# Fitting a minibinder to a bacterial PKD domain

An isoleucine with glycines all around it is the landmark of this site, where strands and loops offer a mix of greasy side chains and exposed backbone. The target is a PKD domain-containing protein from a Gemmatimonadaceae bacterium, and the binder is a helical protein of 74 residues.

Target: MRRLLFFAFAILGACSTESLATLPLDVVVEASRVTAAPGDSISFQVTAQGGQLIGIITAYGDGTEDQFGTGGARTARVTFHHAFSAPGTYQVRATVTDALAGQKDASTAVRIK

Starting binder: SFSLEELLREFRRLLAAGNPLTPEFFRRARRAMEAANPGLKSEEELERLWQEFLRAFSKEHMRFLRERRARAQQ

Backbone model:
Amino acid sequence: MRRLLFFAFAILGACSTESLATLPLDVVVEASRVTAAPGDSISFQVTAQGGQLIGIITAYGDGTEDQFGTGGARTARVTFHHAFSAPGTYQVRATVTDALAGQKDASTAVRIK
Amino acid sequence: SFSLEELLREFRRLLAAGNPLTPEFFRRARRAMEAANPGLKSEEELERLWQEFLRAFSKEHMRFLRERRARAQQ
């Protein structure tokens, strides 16, 4: 397992202990459903990795957001729950902040009918 | 010399001014922590102290965001 991860990383540089402690910064957000009615609760699973993750902010596109502090962890998986009050198409954006690599975001769309 | 409280106060000021949390800020914070704890610490102890700082920093960031959200709902 570890040698396969080092193999992919080592093509770009030397294998080292630092390589094991620092994952490439990445984030993914997945909604439990892509269509719902106003008032329906939708789950958003945010998966993130990096070096020293400070936190995750998920903005729902309706002016609201939630957050989760990751305390310097290298990986995090967090589920947020949200209900939209009005019909529309919302871009839900998750942003992760890494002390070593900066910020990265990902988004998914949901339609409220 | 330098303290966690002083670093967290600077953090609050930066966020209130709309500044992003950049790798440069964290490198500066790491250097300040090292300068405040000279000579007597192994690399392992410095790394442990840094992880404690990151945990406190993460909690303070979340507190700031919660407070900002609460004011926006007034």

Every structure and effect here is a model's prediction, plausible but untested by experiment. Each mutant is built on the current lead and compared with it, beginning with the starting binder. Replacements always refer to binder residues.

## Mutant 1: R68->M

R68->M is expected to hurt badly. The binder's R68, in helix 3, forms a salt bridge with target E65, while methionine finds no steady partner. Losing the positive charge probably outweighs a new contact between binder F57 and target I54.

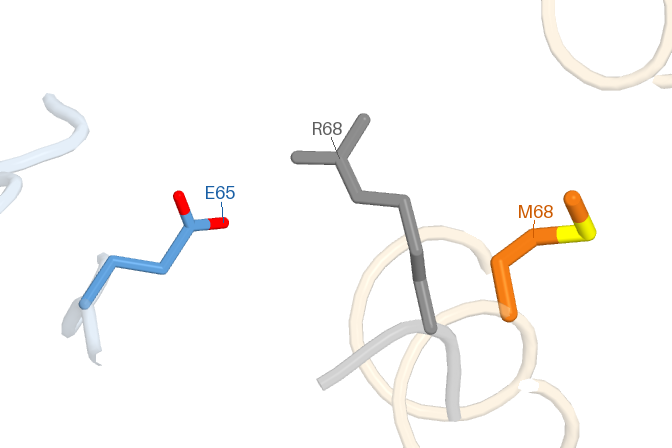
R68->M beside target E65, with the old side chain gray, the new one orange and target residues blue. Dashes in these pictures mark polar contacts in a single prediction; the text counts only contacts that most of the models share.

## Mutant 2: E47->L + R68->L

E47->L + R68->L is computed to be strongly unfavorable. In helix 3, the binder's E47 only grazes target Q52, and its leucine successor rests on target L20. Leucine at 68 gives up the salt bridge to target E65. Binder R69 takes over that pairing without rescuing the design, though either replacement could be responsible.

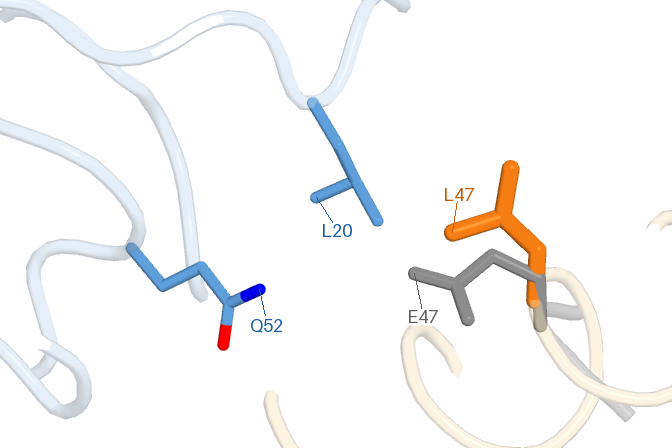
E47->L with target L20 and Q52.

## Mutant 3: L21->K + P23->K

L21->K + P23->K is predicted to be very damaging. The binder's loop residue L21 leans on target T97, and its P23, in helix 2, lies against target L100, A101 and G102. With both lysines, the model cannot place the binder reliably. This largely nonpolar patch may offer little to a charge.

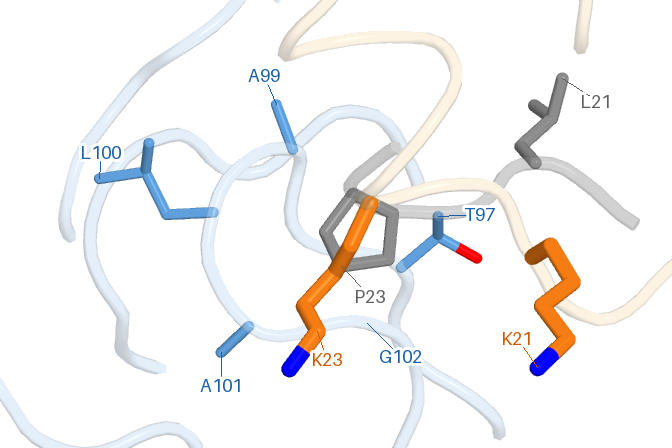
L21->K + P23->K with target T97, A99, L100, A101 and G102.

## Mutant 4: L54->K

L54->K is expected to give a much weaker binder. The leucine, in helix 3, nestles against target Q52 and G72, and with lysine the binding position becomes uncertain. A likely reason is the cost of burying a charge with no acidic partner.

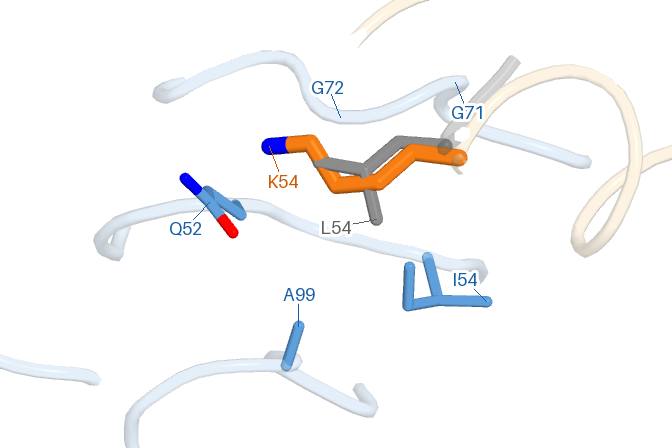
L54->K overlaid on the earlier pose, with target Q52, I54, G71, G72 and A99.

## Mutant 5: L46->Q + L65->V

L46->Q + L65->V is predicted to be tolerated, with no real gain. Binder position 46 has no lasting target contact either way. Further along helix 3, valine touches target I57 and Q67 just as leucine does, and binder R69 adds a salt bridge to target D66. The starting binder remains the current lead.

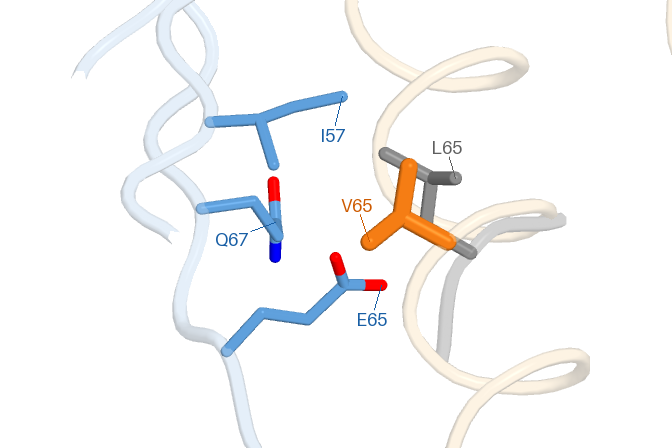
L65->V with target I57, E65 and Q67.

## Mutant 6: R55->Y + M62->Q

R55->Y + M62->Q is predicted to be very harmful. From helix 3, the binder's R55 lies on target G71, and its M62 covers target Q67, F68 and G69. The mutant has no dependable docked structure, so the blame cannot be assigned to either replacement.

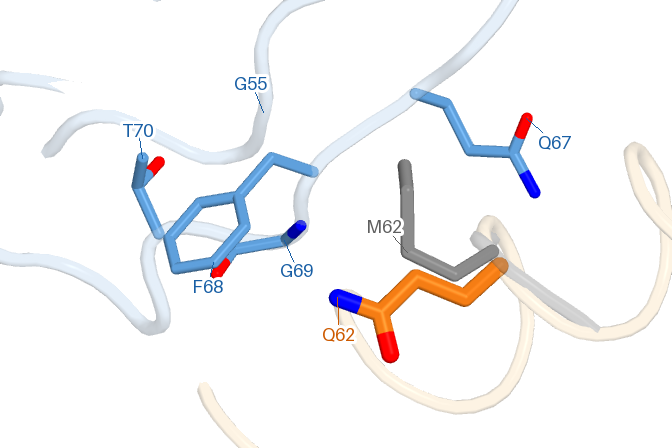
M62->Q overlaid on the earlier pose, with target G55, Q67, F68, G69 and T70.

## Mutant 7: F26->Q

F26->Q is computed to be highly unfavorable. The phenylalanine reaches from helix 2 to target I54 and A99, and with glutamine the model finds no convincing way to dock. Those hydrocarbon side chains cannot satisfy an amide, which suggests they need a nonpolar cover.

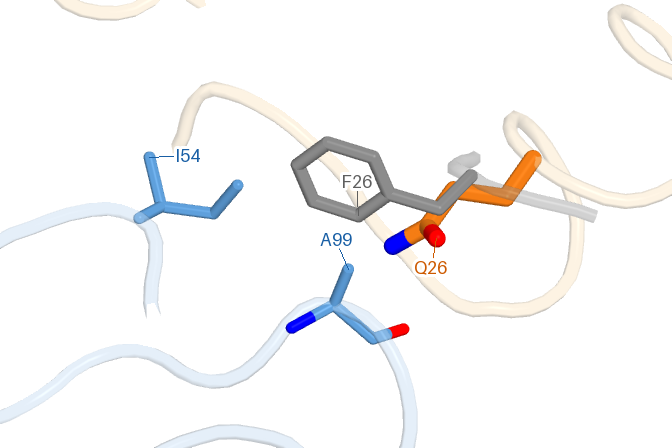
F26->Q overlaid on the earlier pose, with target I54 and A99.

## Mutant 8: L65->H

L65->H is expected to help greatly. Histidine keeps the leucine's contacts with target I57 and Q67 and adds a hydrogen bond to target E65. One helical turn away, binder H61 settles onto target I54, G55 and I57, while binder M62 leaves target F68.

A ring that can both pack and hydrogen bond seems suited to this boundary between greasy and acidic surface, though the neighbor's new packing may matter as much. This mutant becomes the current lead.

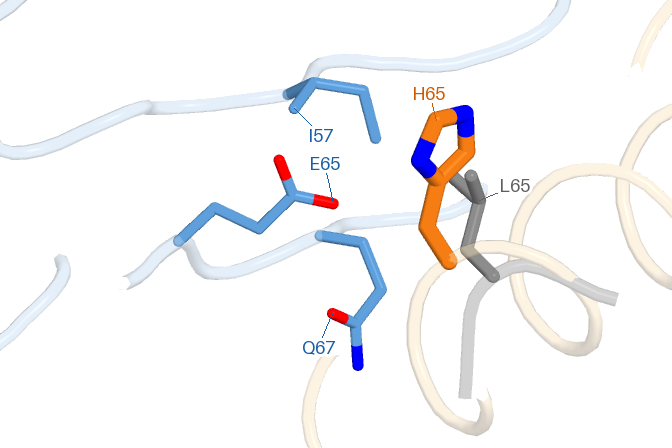
L65->H with target I57, E65 and Q67.

## Mutant 9: R68->S

R68->S is expected to give a weaker binder. Short, uncharged serine loses the salt bridge to target E65, and binder H61 slips off target G55. Binder M62 regains target F68 and binder R69 touches target E65, apparently without making up the loss.

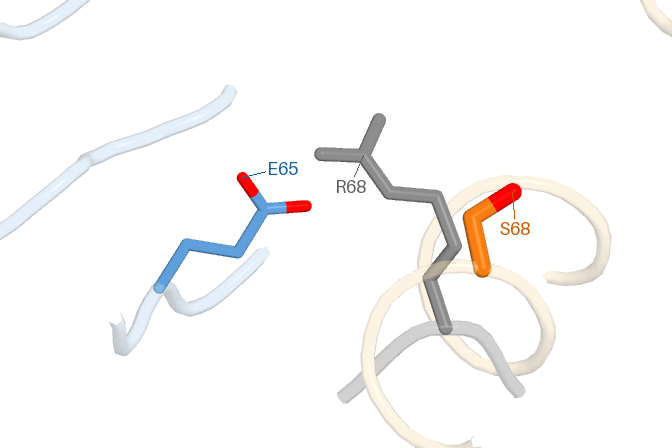
R68->S beside target E65.

## Mutant 10: E67->K

E67->K is predicted to be harmful. Neither side chain at this helix 3 position holds on to the target, and the only contact lost is between binder M62 and target G69. The contacts offer no clear explanation.

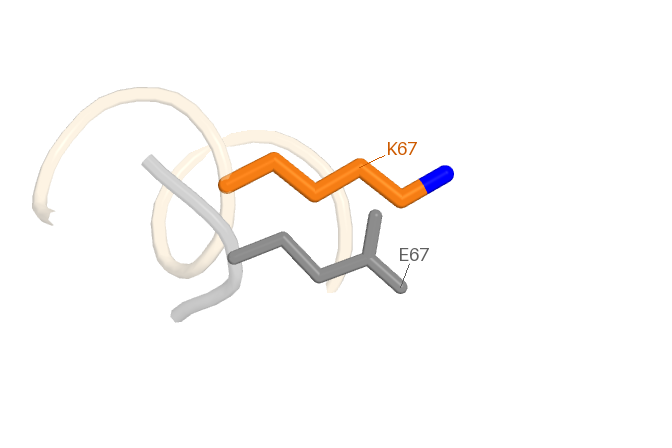
E67->K, with no target residue near enough to draw.

## Mutant 11: H61->W + M62->E

H61->W + M62->E is predicted to be advantageous. The binder's H61 touches target I54, G55 and I57, and tryptophan extends that footprint to target I56, Q67 and G69. At binder position 62, methionine's contacts with target Q67 and G69 give way to glutamate lying along target F68 and G69 and hydrogen bonding to the G69 backbone.

Glycines leave room for a broad ring and expose backbone to polar partners, so either replacement could contribute. Binder H65 and R69 lose their hydrogen bonds to target E65, yet the pair joins L65->H in the current lead.

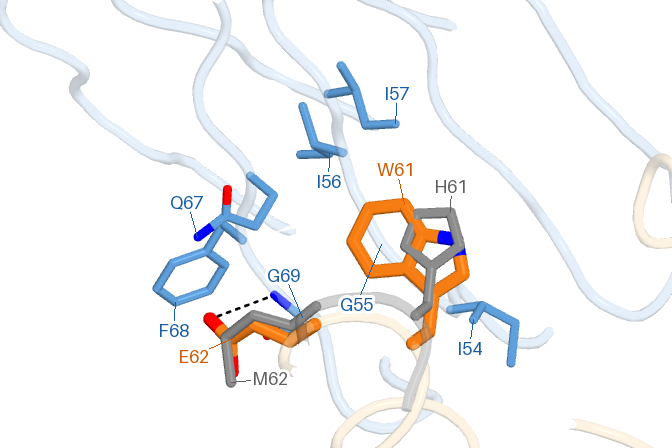
H61->W + M62->E with target I54, G55, I56, I57, Q67, F68 and G69.

## Mutant 12: P23->F + F26->L

P23->F + F26->L is expected to hurt severely. Phenylalanine at binder position 23 keeps target G102 but loses L100 and A101, while leucine at 26 still reaches target I54 and A99. Binder W61 also loses target G69, and binder F57 gains target I54. The compact proline may simply fit better, but the smaller side chain at 26 could share the blame.

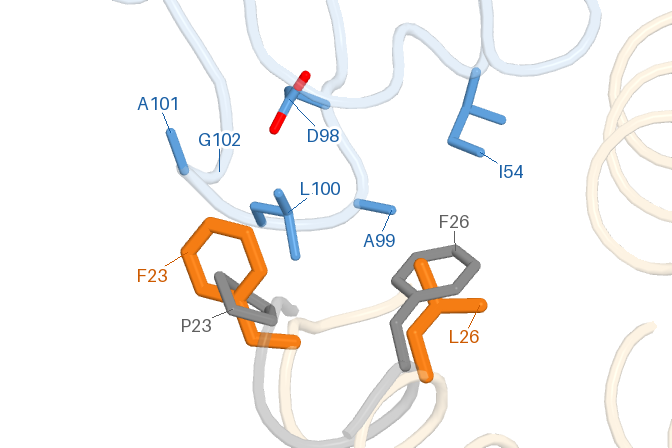
P23->F + F26->L with target I54, D98, A99, L100, A101 and G102.

## Mutant 13: R28->K

R28->K is predicted to be harmless, and the current lead stays. This helix 2 position keeps its charge and makes no stable target contact. Curiously, the salt bridge from binder R68 to target E65 disappears, so that bridge alone may not explain the value of R68.

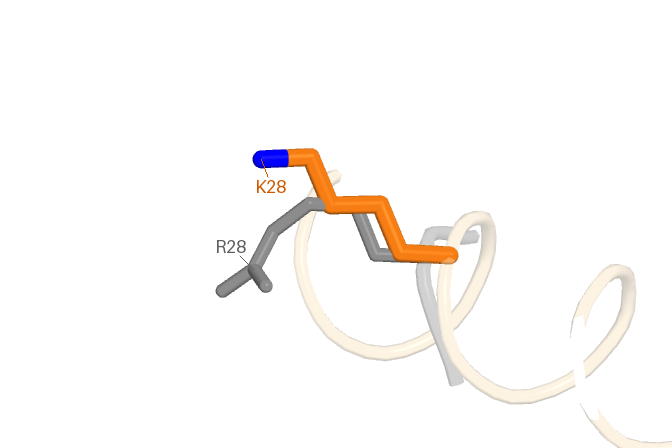
R28->K, with no target residue in drawing range.

## Mutant 14: Q73->R

Q73->R is computed to be neutral and is not kept. Near the binder's C-terminus, neither glutamine nor arginine engages the target consistently.

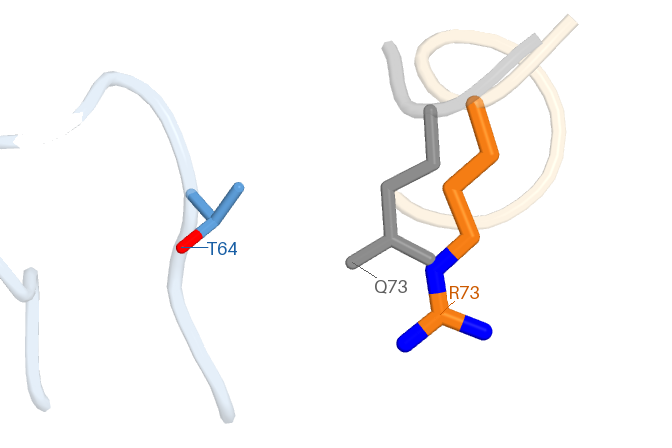
Q73->R with target T64.

## Mutant 15: F26->L + L54->Q

F26->L + L54->Q is expected to give a far weaker binder. It shrinks the side chain covering target I54 and A99 and puts a polar one against target Q52 and G72. No trustworthy complex emerges. The result echoes earlier losses at both binder positions without separating them.

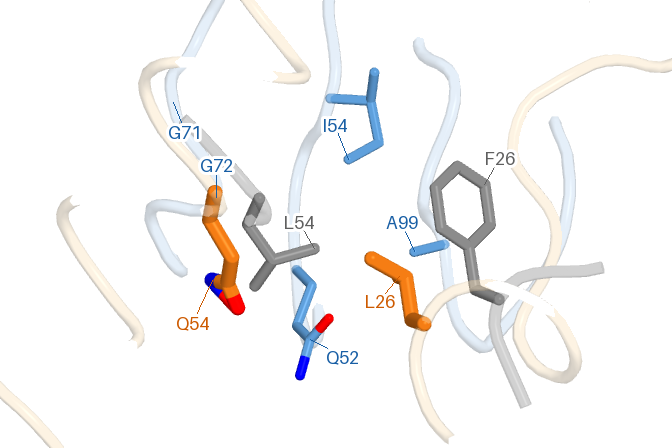
F26->L + L54->Q overlaid on the earlier pose, with target Q52, I54, G71, G72 and A99.

## Mutant 16: S42->D + Q51->L

S42->D + Q51->L is predicted to make little difference. The binder's loop position 42 stays out of steady contact. In helix 3, leucine sits against target G72, which glutamine only brushes, and the binder shifts on the target. Neither replacement is carried forward.

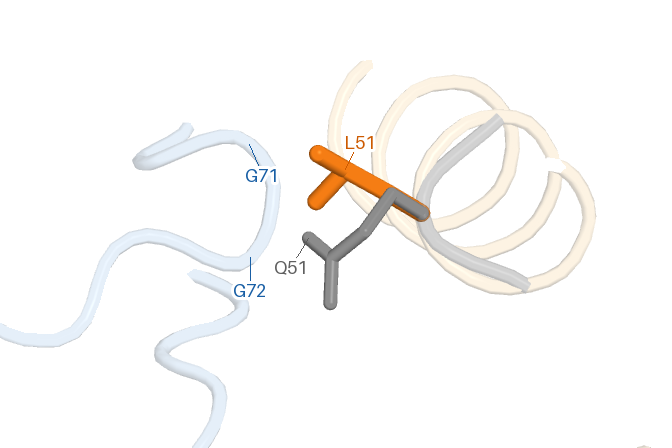
Q51->L with target G71 and G72.

## Mutant 17: K59->R

K59->R is predicted to be tolerated but no better, so the current lead stands. The swap preserves the charge at a helix 3 position that has no persistent target contact.

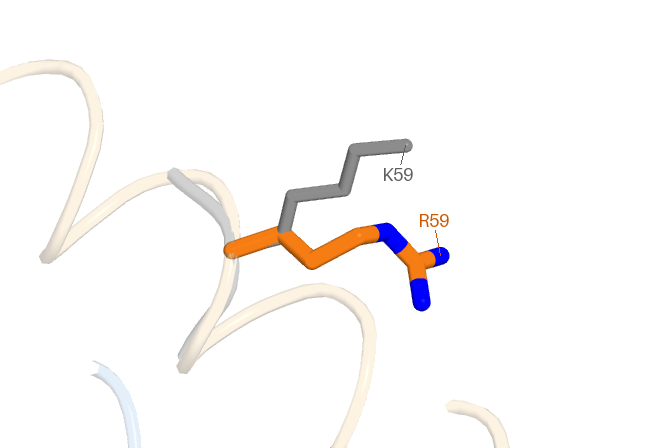
K59->R, with no target residue close enough to show.

## What this target wants

The best design is mutant 11, carrying H61->W + M62->E + L65->H. It is expected to be a much stronger binder than the start, and the model is confident in its interface.

Final binder: SFSLEELLREFRRLLAAGNPLTPEFFRRARRAMEAANPGLKSEEELERLWQEFLRAFSKEWERFHRERRARAQQ

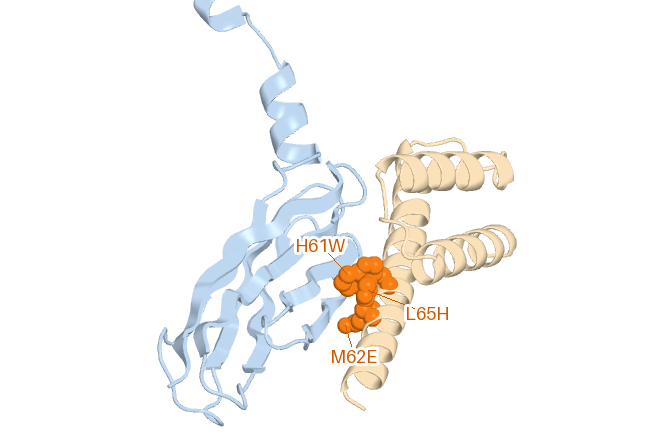
The final complex, with the target pale blue, the binder pale orange and the changed side chains as orange spheres.

The predictions favor nonpolar side chains on the binder's F26, over target I54 and A99, and L54, against target Q52 and G72. They also favor keeping binder L21 and P23 on target T97 and L100 to G102, although these are only ever changed alongside another residue.

Along helix 3, the preferred combination is a broad aromatic at 61 over target I54 to I57, a glutamate at 62 reaching the target's G69 backbone, and histidine at 65 against target I57 and Q67. Arginine is favored at 68, facing target E65, and binder R69 pairs with target D66. Binder W50 hydrogen bonds to target Q52, and binder S58 to the backbone of target I54, T70 and G71, but neither is tested by replacement.

The predictions argue against putting polar or charged groups at binder positions 26 and 54, removing the charge at 68, or reversing it at 67. Mild swaps away from the interface are expected to gain nothing.